Minibinder mutations against a Boletus edulis ribonuclease H1 N-terminal domain protein

The site posed a problem of mixed chemistry. Aromatic side chains, among them a tryptophan, lay close to acidic and basic groups on a surface built from helix, strand and loop. A helical binder had to cover the nonpolar parts while accommodating polar groups that would otherwise be solvated by water. The target was the ribonuclease H1 N-terminal domain-containing protein of Boletus edulis BED1, possibly just one domain of it. All structures and binding outcomes here came from a prediction model, and none was measured.

Target sequence: MPVVTAPPVPTLLDSPVTTVKVNGQTIYRKTYKGTDFDVPKEDSEGPFYVITKGYRIGIIDNWGVASDAVTGVSGAVFCKVDTMEAALAKMLRAIDSKAAKVLEKK

Starting binder, 75 residues: SAEKKRLEVKLFIGMNKQDVEELRANGKSADKLEALIKEYEEQLKNADSEAELQKLLNEATKELDKQAAAEKKKN

A model of the two together, with the target as the first chain:
């Protein structure tokens, strides 16, 4: 009988990745507990901007793109982190605590 | 437009204050980083064109990230 060990915690990080085109740019997305969020390409070396409240939410590795999600909106919540692992931790924690929200752009 | 670029640069420089707070919470000095942030905030006041603002953003991105990384590596 094969010995079954408890899987490592990163099972949530193995969720399917989908793609979306925004202004001709390919954006990757993941879903966690029914919440979609942006992720950078798999080999990104950063920087990583985590947006938990904004016109888009997720992890973006380009400030020009990230700033579009947070400029001109009251209540935007975002930060910079050094690693993708830290970025994912912050994003998933925000979803778990119900702090993640896509804000309406008018 | 230059006004949109100015907001982009302002938000970026301001976001780096997060590193100052984190360093000080961990018992580390952040005085050099804070001074550099204030220098770029002053330079922002003096930049006028979109090209000047983009150049400022490029320089601030490099120098602020470098300084923050250096302070985080000290014992």

At the start, the binder's helix 1 ran across the target's helical residues W63 and S67 and loop residue T71, and reached strand residues Y49 and F78 to K80. Helix 3 added a contact with W63 and salt bridges to target K80 and D82. A script chose the mutations, and each variant was made from and compared with the best design so far, called the incumbent.

(1) L7N+Q18E altered two positions in helix 1. Binder L7 had rested against target T71, while Q18 had touched target C79 and hydrogen-bonded to the backbone of K80. Predicted affinity stayed about level, and the starting design remained the incumbent. N7 found no steady partner, and E18 only grazed target F78. The old contacts may have contributed little, or their loss may have been offset by closer contact between binder D65 and target K80.

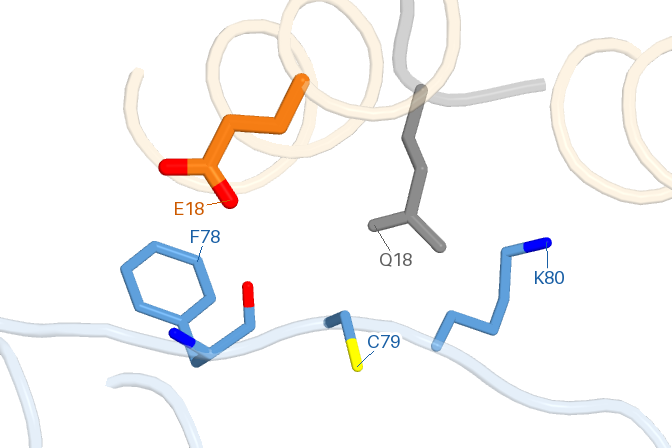
Q18E beside target F78, C79 and K80, with the old side chain in gray, the new one in orange and target residues in blue. The close-ups each come from a single predicted structure, whose polar contacts are dashed; the text follows the consensus of the predictions, so the two can differ.

(2) E8K+F12H changed the middle of helix 1. Binder E8 had lain against target W63 and S67, with a backbone hydrogen bond to W63, and F12 had also touched W63. Predicted affinity rose sharply, and this variant became the incumbent. K8 kept the backbone bond, formed a salt bridge with target D68 and lay along S67, D68 and T71. H12 stayed against W63 while touching and hydrogen-bonding to target Y49. Elsewhere, binder N16 bonded to target K80, D65 bonded to Y49 and T61 met W63, while Q18 lost its contacts. A positive charge probably suited the neighborhood of D68 better than a negative one, and histidine offered a ring that could also hydrogen-bond, but the two effects could not be separated.

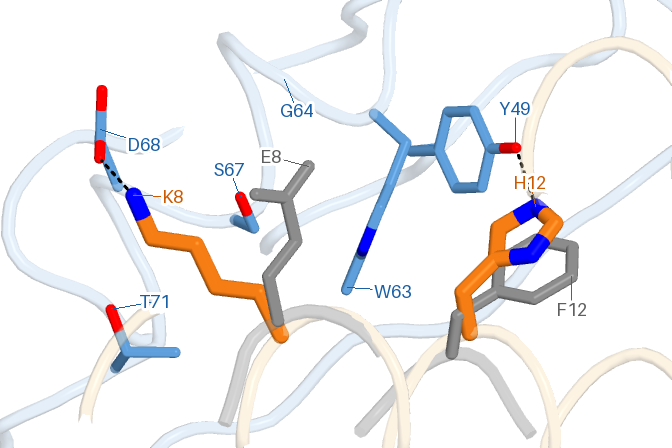
E8K+F12H with target Y49, W63, S67, D68 and T71.

(3) K4R exchanged one basic residue for another near the start of helix 1, where the incumbent's lysine leaned on target T71. By the model, the variant was about as likely to bind, and it was not retained. R4 kept that contact and added a hydrogen bond to the T71 backbone, while binder K8 lay less closely against target D68. The gain and the loss may have canceled.

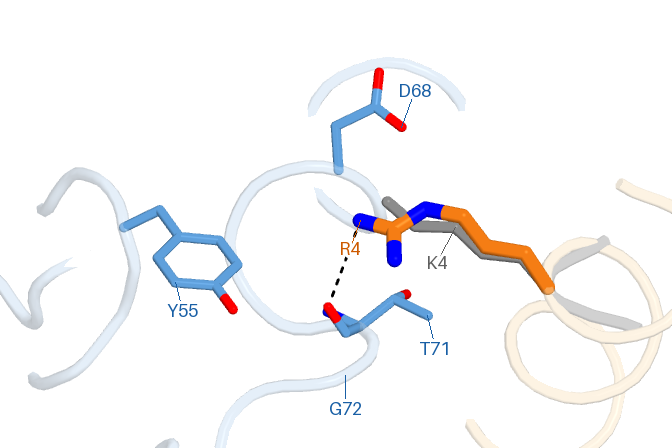
K4R near target D68, T71 and G72.

(4) T61E placed an acid in helix 3, where the binder's threonine had touched target W63. The variant was far less likely to bind, by the model, and was dropped. It could not be placed on the target with confidence, so its contacts were unknown. A longer, charged side chain may have been hard to accommodate beside the tryptophan, particularly with the acidic binder D65 one helical turn away.

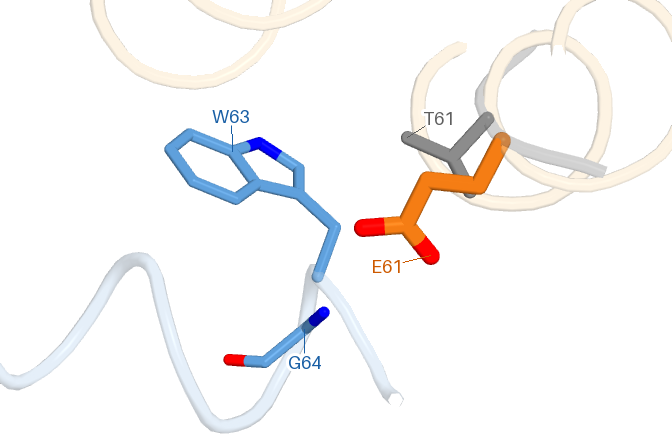
T61E overlaid on the incumbent's pose, beside target W63 and G64.

(5) D65M replaced a helix 3 aspartate that had touched target P47, hydrogen-bonded to Y49 and formed a salt bridge with K80. Predicted affinity fell steeply, and the incumbent stood. No reliable bound arrangement emerged. Methionine is a poor hydrogen-bond partner, so it probably left the tyrosine hydroxyl and the lysine amino group less well satisfied.

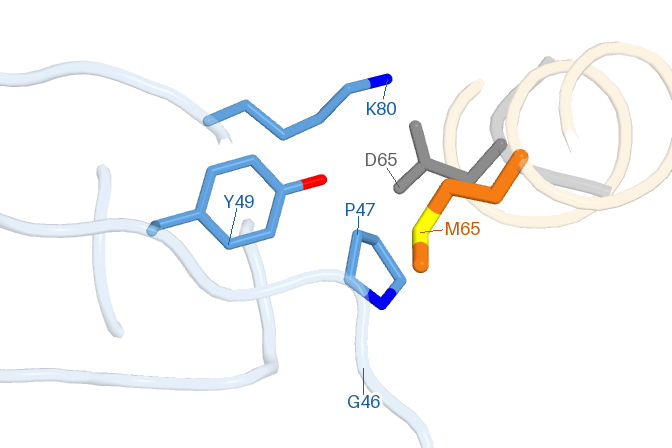
D65M superimposed on the incumbent's pose, with target P47, Y49 and K80.

(6) L57F+K72F introduced two aromatic rings into helix 3. Binder L57 had only brushed target W63, whereas K72 had lain against target D82 and formed a salt bridge with it. The model rated this variant less likely to bind, and neither mutation was kept. F57 made fuller contact with target W63 and G64, but F72 scarcely reached D82. Losing the charge pair was a plausible cause, although a cost from F57 could not be excluded.

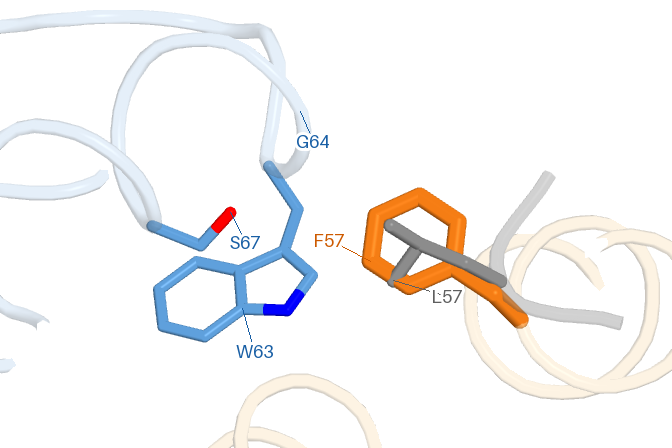
L57F next to target W63, G64 and S67.

(7) D19K reversed the charge of a helix 1 residue that, in the incumbent, formed a salt bridge with target K80. A large drop in predicted affinity followed, and the variant was discarded. The model gave no dependable pose. The likely explanation was that an attraction to K80 had become a repulsion between two lysines.

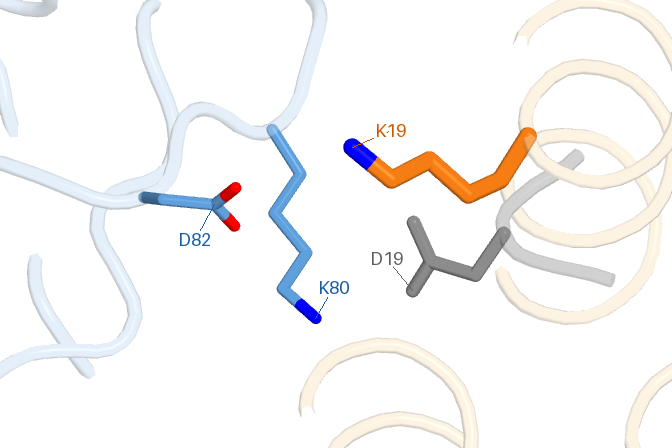
D19K with target K80 and D82.

(8) K8L substituted a branched nonpolar side chain in helix 1. The lysine had formed a salt bridge with target D68, lain along S67, D68 and T71, and made a backbone hydrogen bond to W63. Binding became much less likely, by the model, so K8 stayed. The placement of the variant was uncertain. Leucine could in principle have supplied nonpolar contact and the same backbone, which suggested that the lysine's charge and reach mattered.

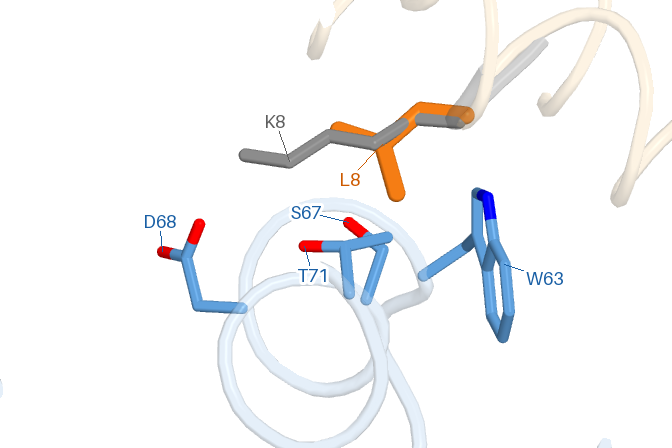
K8L laid over the incumbent's pose, among target W63, S67, D68 and T71.

(9) K8Y+K72R changed two binder lysines, K8 in helix 1, paired with target D68, and K72 in helix 3, paired with target D82. Predicted affinity fell a long way, and the incumbent was unchanged. There was no trustworthy complex to inspect. Arginine preserved the charge at position 72 while tyrosine removed it at position 8, making K8Y the stronger suspect, though this pair alone could not settle the matter.

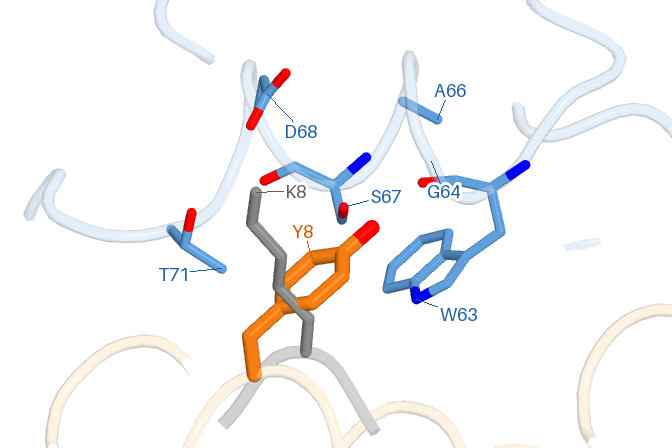
K8Y overlaid on the incumbent's pose, with target W63, S67, D68 and T71.

(10) K4R+E63V combined mutations in helices 1 and 3. Binder K4 had touched target T71, and binder E63 had no lasting contact with the target. The predicted chance of binding hardly moved, and the variant was set aside. R4 touched T71 and this time formed a salt bridge with target D68, while binder K8 again lost some contact with D68. V63 stayed clear of the target. The two basic residues may simply have shared one acid, for little net benefit.

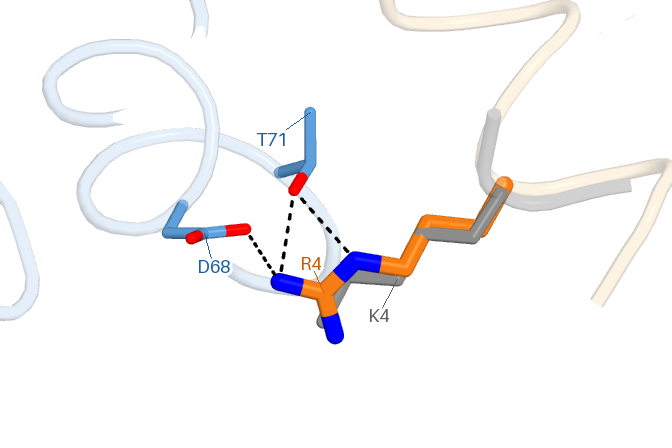
K4R beside target D68 and T71.

(11) K8Y was made alone, replacing the binder lysine that lay along target S67 and T71 and paired with D68. By the model, it was far less likely to bind, and it was not kept. Once more no pose was convincing. This mutation was thus enough to account for the result of variant 9, leaving the effect of K72R unknown. Together with K8L, it suggested that neither an aliphatic nor an aromatic group could stand in for the positive charge near D68.

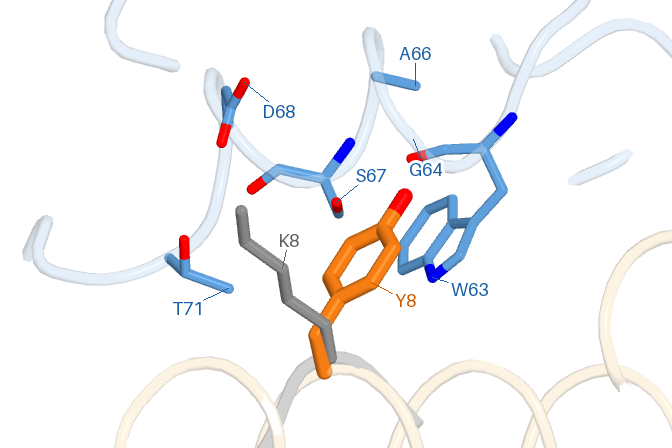
K8Y superimposed on the incumbent's pose, near target W63, S67, D68 and T71.

(12) K4R+D19V changed both ends of the contact stretch of helix 1, where K4 had touched target T71 and D19 had paired with target K80. Predicted affinity fell, and the incumbent held. R4 stayed against T71 and gained a salt bridge and a backbone hydrogen bond with target D68, but V19 had no steady partner. Binder L11 gained contact with target T71 and lost it with F78. Since K4R alone had been neutral, the missing bridge to K80 was the likelier cause. The drop was smaller than with D19K, consistent with removing an attraction without adding a repulsion.

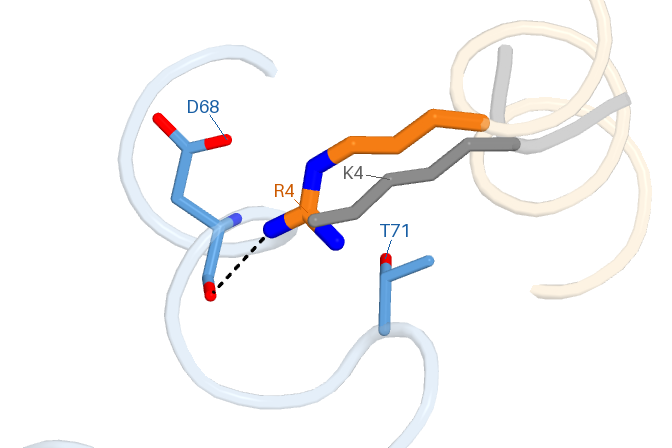
K4R with target D68 and T71.

(13) K4R+L44T joined the helix 1 substitution to one in helix 2. Binder K4 had rested on target T71, and L44 had no steady target contact. The variant was more likely to bind, by the model, and became the incumbent with both mutations. R4 touched T71 and hydrogen-bonded to its backbone, while T44 remained off the interface. Binder L11 gained contact with target T71 and M15 with C79, and K8 loosened against D68. As K4R alone had made no difference, L44T or the combination may have shifted how the helices sat, but the contacts did not clearly explain the gain.

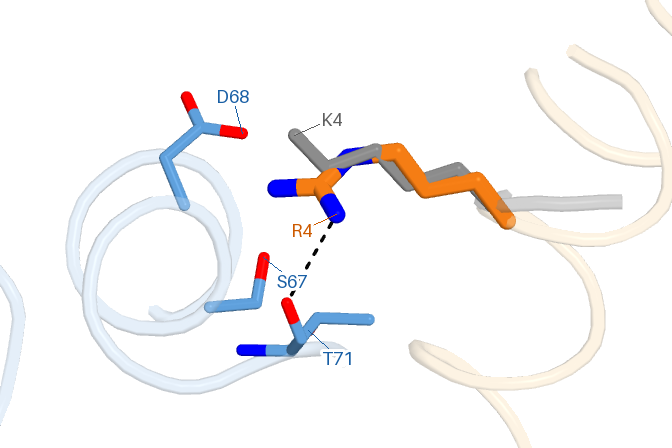
K4R near target S67, D68 and T71.

(14) K72E reversed the charge of the helix 3 lysine that lay against target D82 in a salt bridge. The model put its affinity below the incumbent's, and K72 was retained. E72 made only marginal contact with D82, and binder M15 lost contact with target K80. The two acids probably repelled each other. Along with variant 6, this pointed to a useful role for a positive charge here.

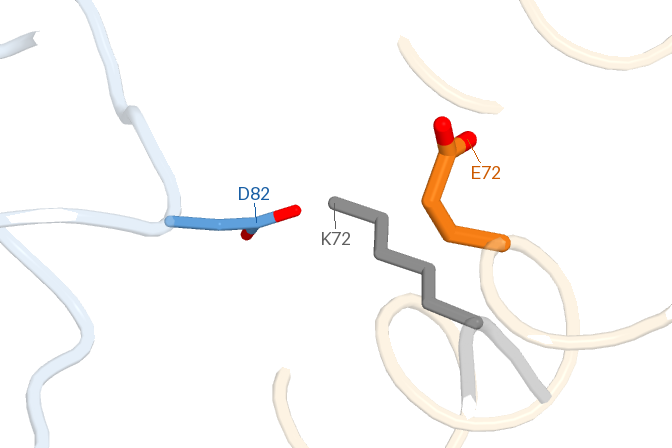
K72E opposite target D82.

(15) M15K+L57F changed one residue each in helices 1 and 3. Binder M15 had nestled among target Y49, W63, F78, C79 and K80, while L57 had just skimmed W63. Predicted affinity dropped heavily, and both mutations were abandoned. The model could not settle on a bound pose. Burying a charge in a largely aromatic patch beside target K80 would be costly, and F57 had been compatible with a pose in variant 6, so M15K was the more probable cause, though it was not tested alone.

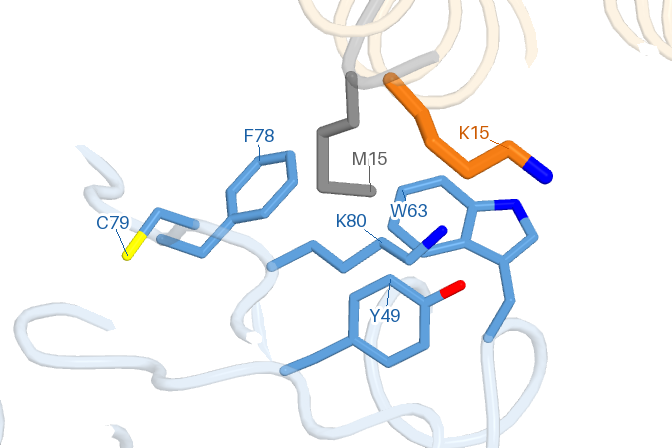
M15K among target Y49, W63, F78, C79 and K80.

(16) L7T+T61I made a helix 1 position smaller and more polar, and a helix 3 position larger and less polar. Binder L7 had touched target T71, and T61 had touched target W63. This variant was less likely to bind, by the model, and did not displace the incumbent. T7 and I61 kept those same partners, so the contacts offered no explanation, and neither mutation could be singled out.

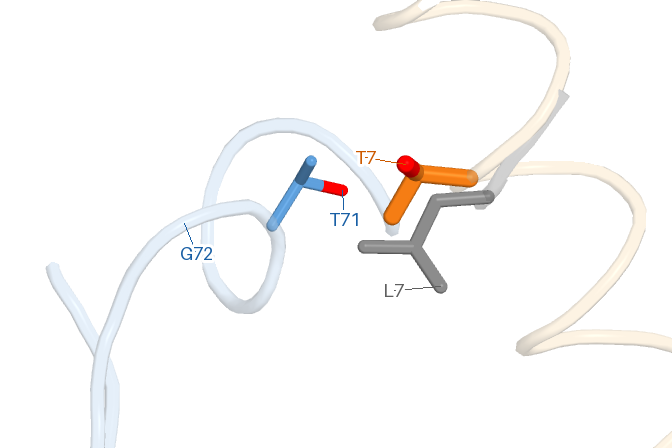
L7T beside target T71 and G72.

(17) D65N swapped a helix 3 acid for its amide. The aspartate had touched target P47 and K80, hydrogen-bonded to Y49 and formed a salt bridge with K80. Predicted affinity rose, and the variant became the incumbent. N65 remained against P47 and hydrogen-bonded to both Y49 and K80. Set beside D65M, this implied that the position needed hydrogen bonding more than charge. A neutral amide may have been cheaper to withdraw from water, while binder D19 still supplied a countercharge for K80.

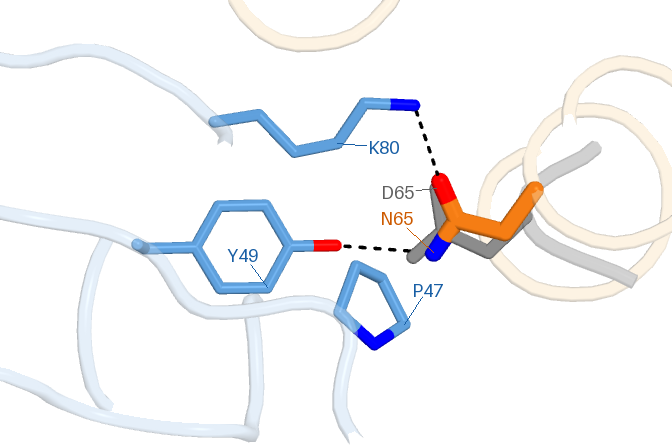
D65N with target P47, Y49 and K80.

(18) L57M+T61E changed two helix 3 residues facing target W63, which L57 had touched lightly and T61 more fully. The model predicted lower affinity, and the incumbent was kept. Both new side chains lay against W63, and E61 hydrogen-bonded to target Y49 and the W63 backbone. These added bonds may not have repaid the cost of partly burying an acid. Unlike variant 4, this one kept a defined pose, perhaps because binder position 65 was now neutral, although other residues also differed.

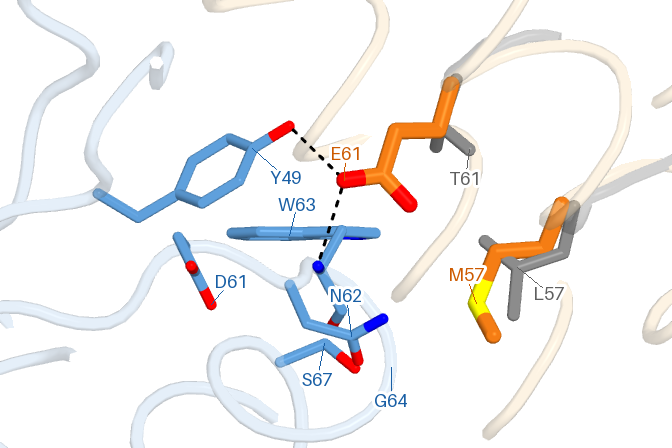
L57M+T61E near target Y49, W63, G64 and S67.

The best design overall was variant 17, carrying K4R+E8K+F12H+L44T+D65N. It was far more likely to bind than the starting design, by the model, and its interface was predicted with confidence.

Final binder: SAERKRLKVKLHIGMNKQDVEELRANGKSADKLEALIKEYEEQTKNADSEAELQKLLNEATKELNKQAAAEKKKN

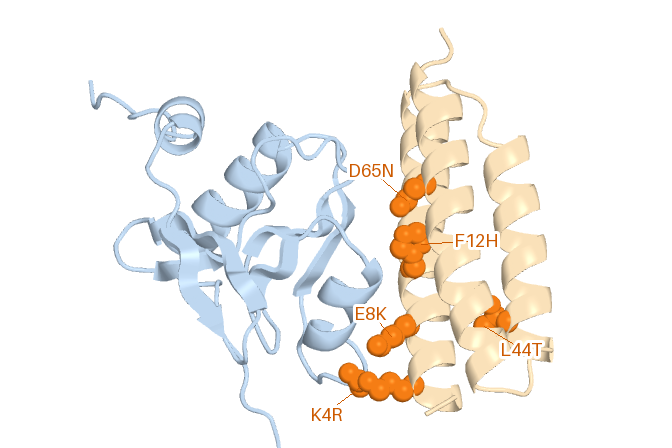
The final complex, with the target in pale blue, the binder in pale orange and side chains that differ from the start as orange spheres.

The predictions favored a nonpolar center bordered by matched polar groups. Binder L11 and M15 covered target W63 and F78, and H12 offered a ring against W63 and a hydrogen bond to Y49. Around them, the model preferred lysine at binder position 8 for target D68, aspartate at 19 for target K80, lysine at 72 for target D82, and a neutral amide at 65 to bond with Y49 and K80. Position 61 did best as a small, uncharged threonine beside W63. R4 and L7 flanked target T71, although lysine served about as well at position 4 when the two were compared directly.

The predictions argued against reversing or removing the charges at binder positions 8, 19 and 72, against methionine at 65 and glutamate at 61, and probably against a charge at 15. Additional contacts did not by themselves raise predicted affinity, and the favored side chains were generally those whose charge and hydrogen bonding matched the target groups beside them.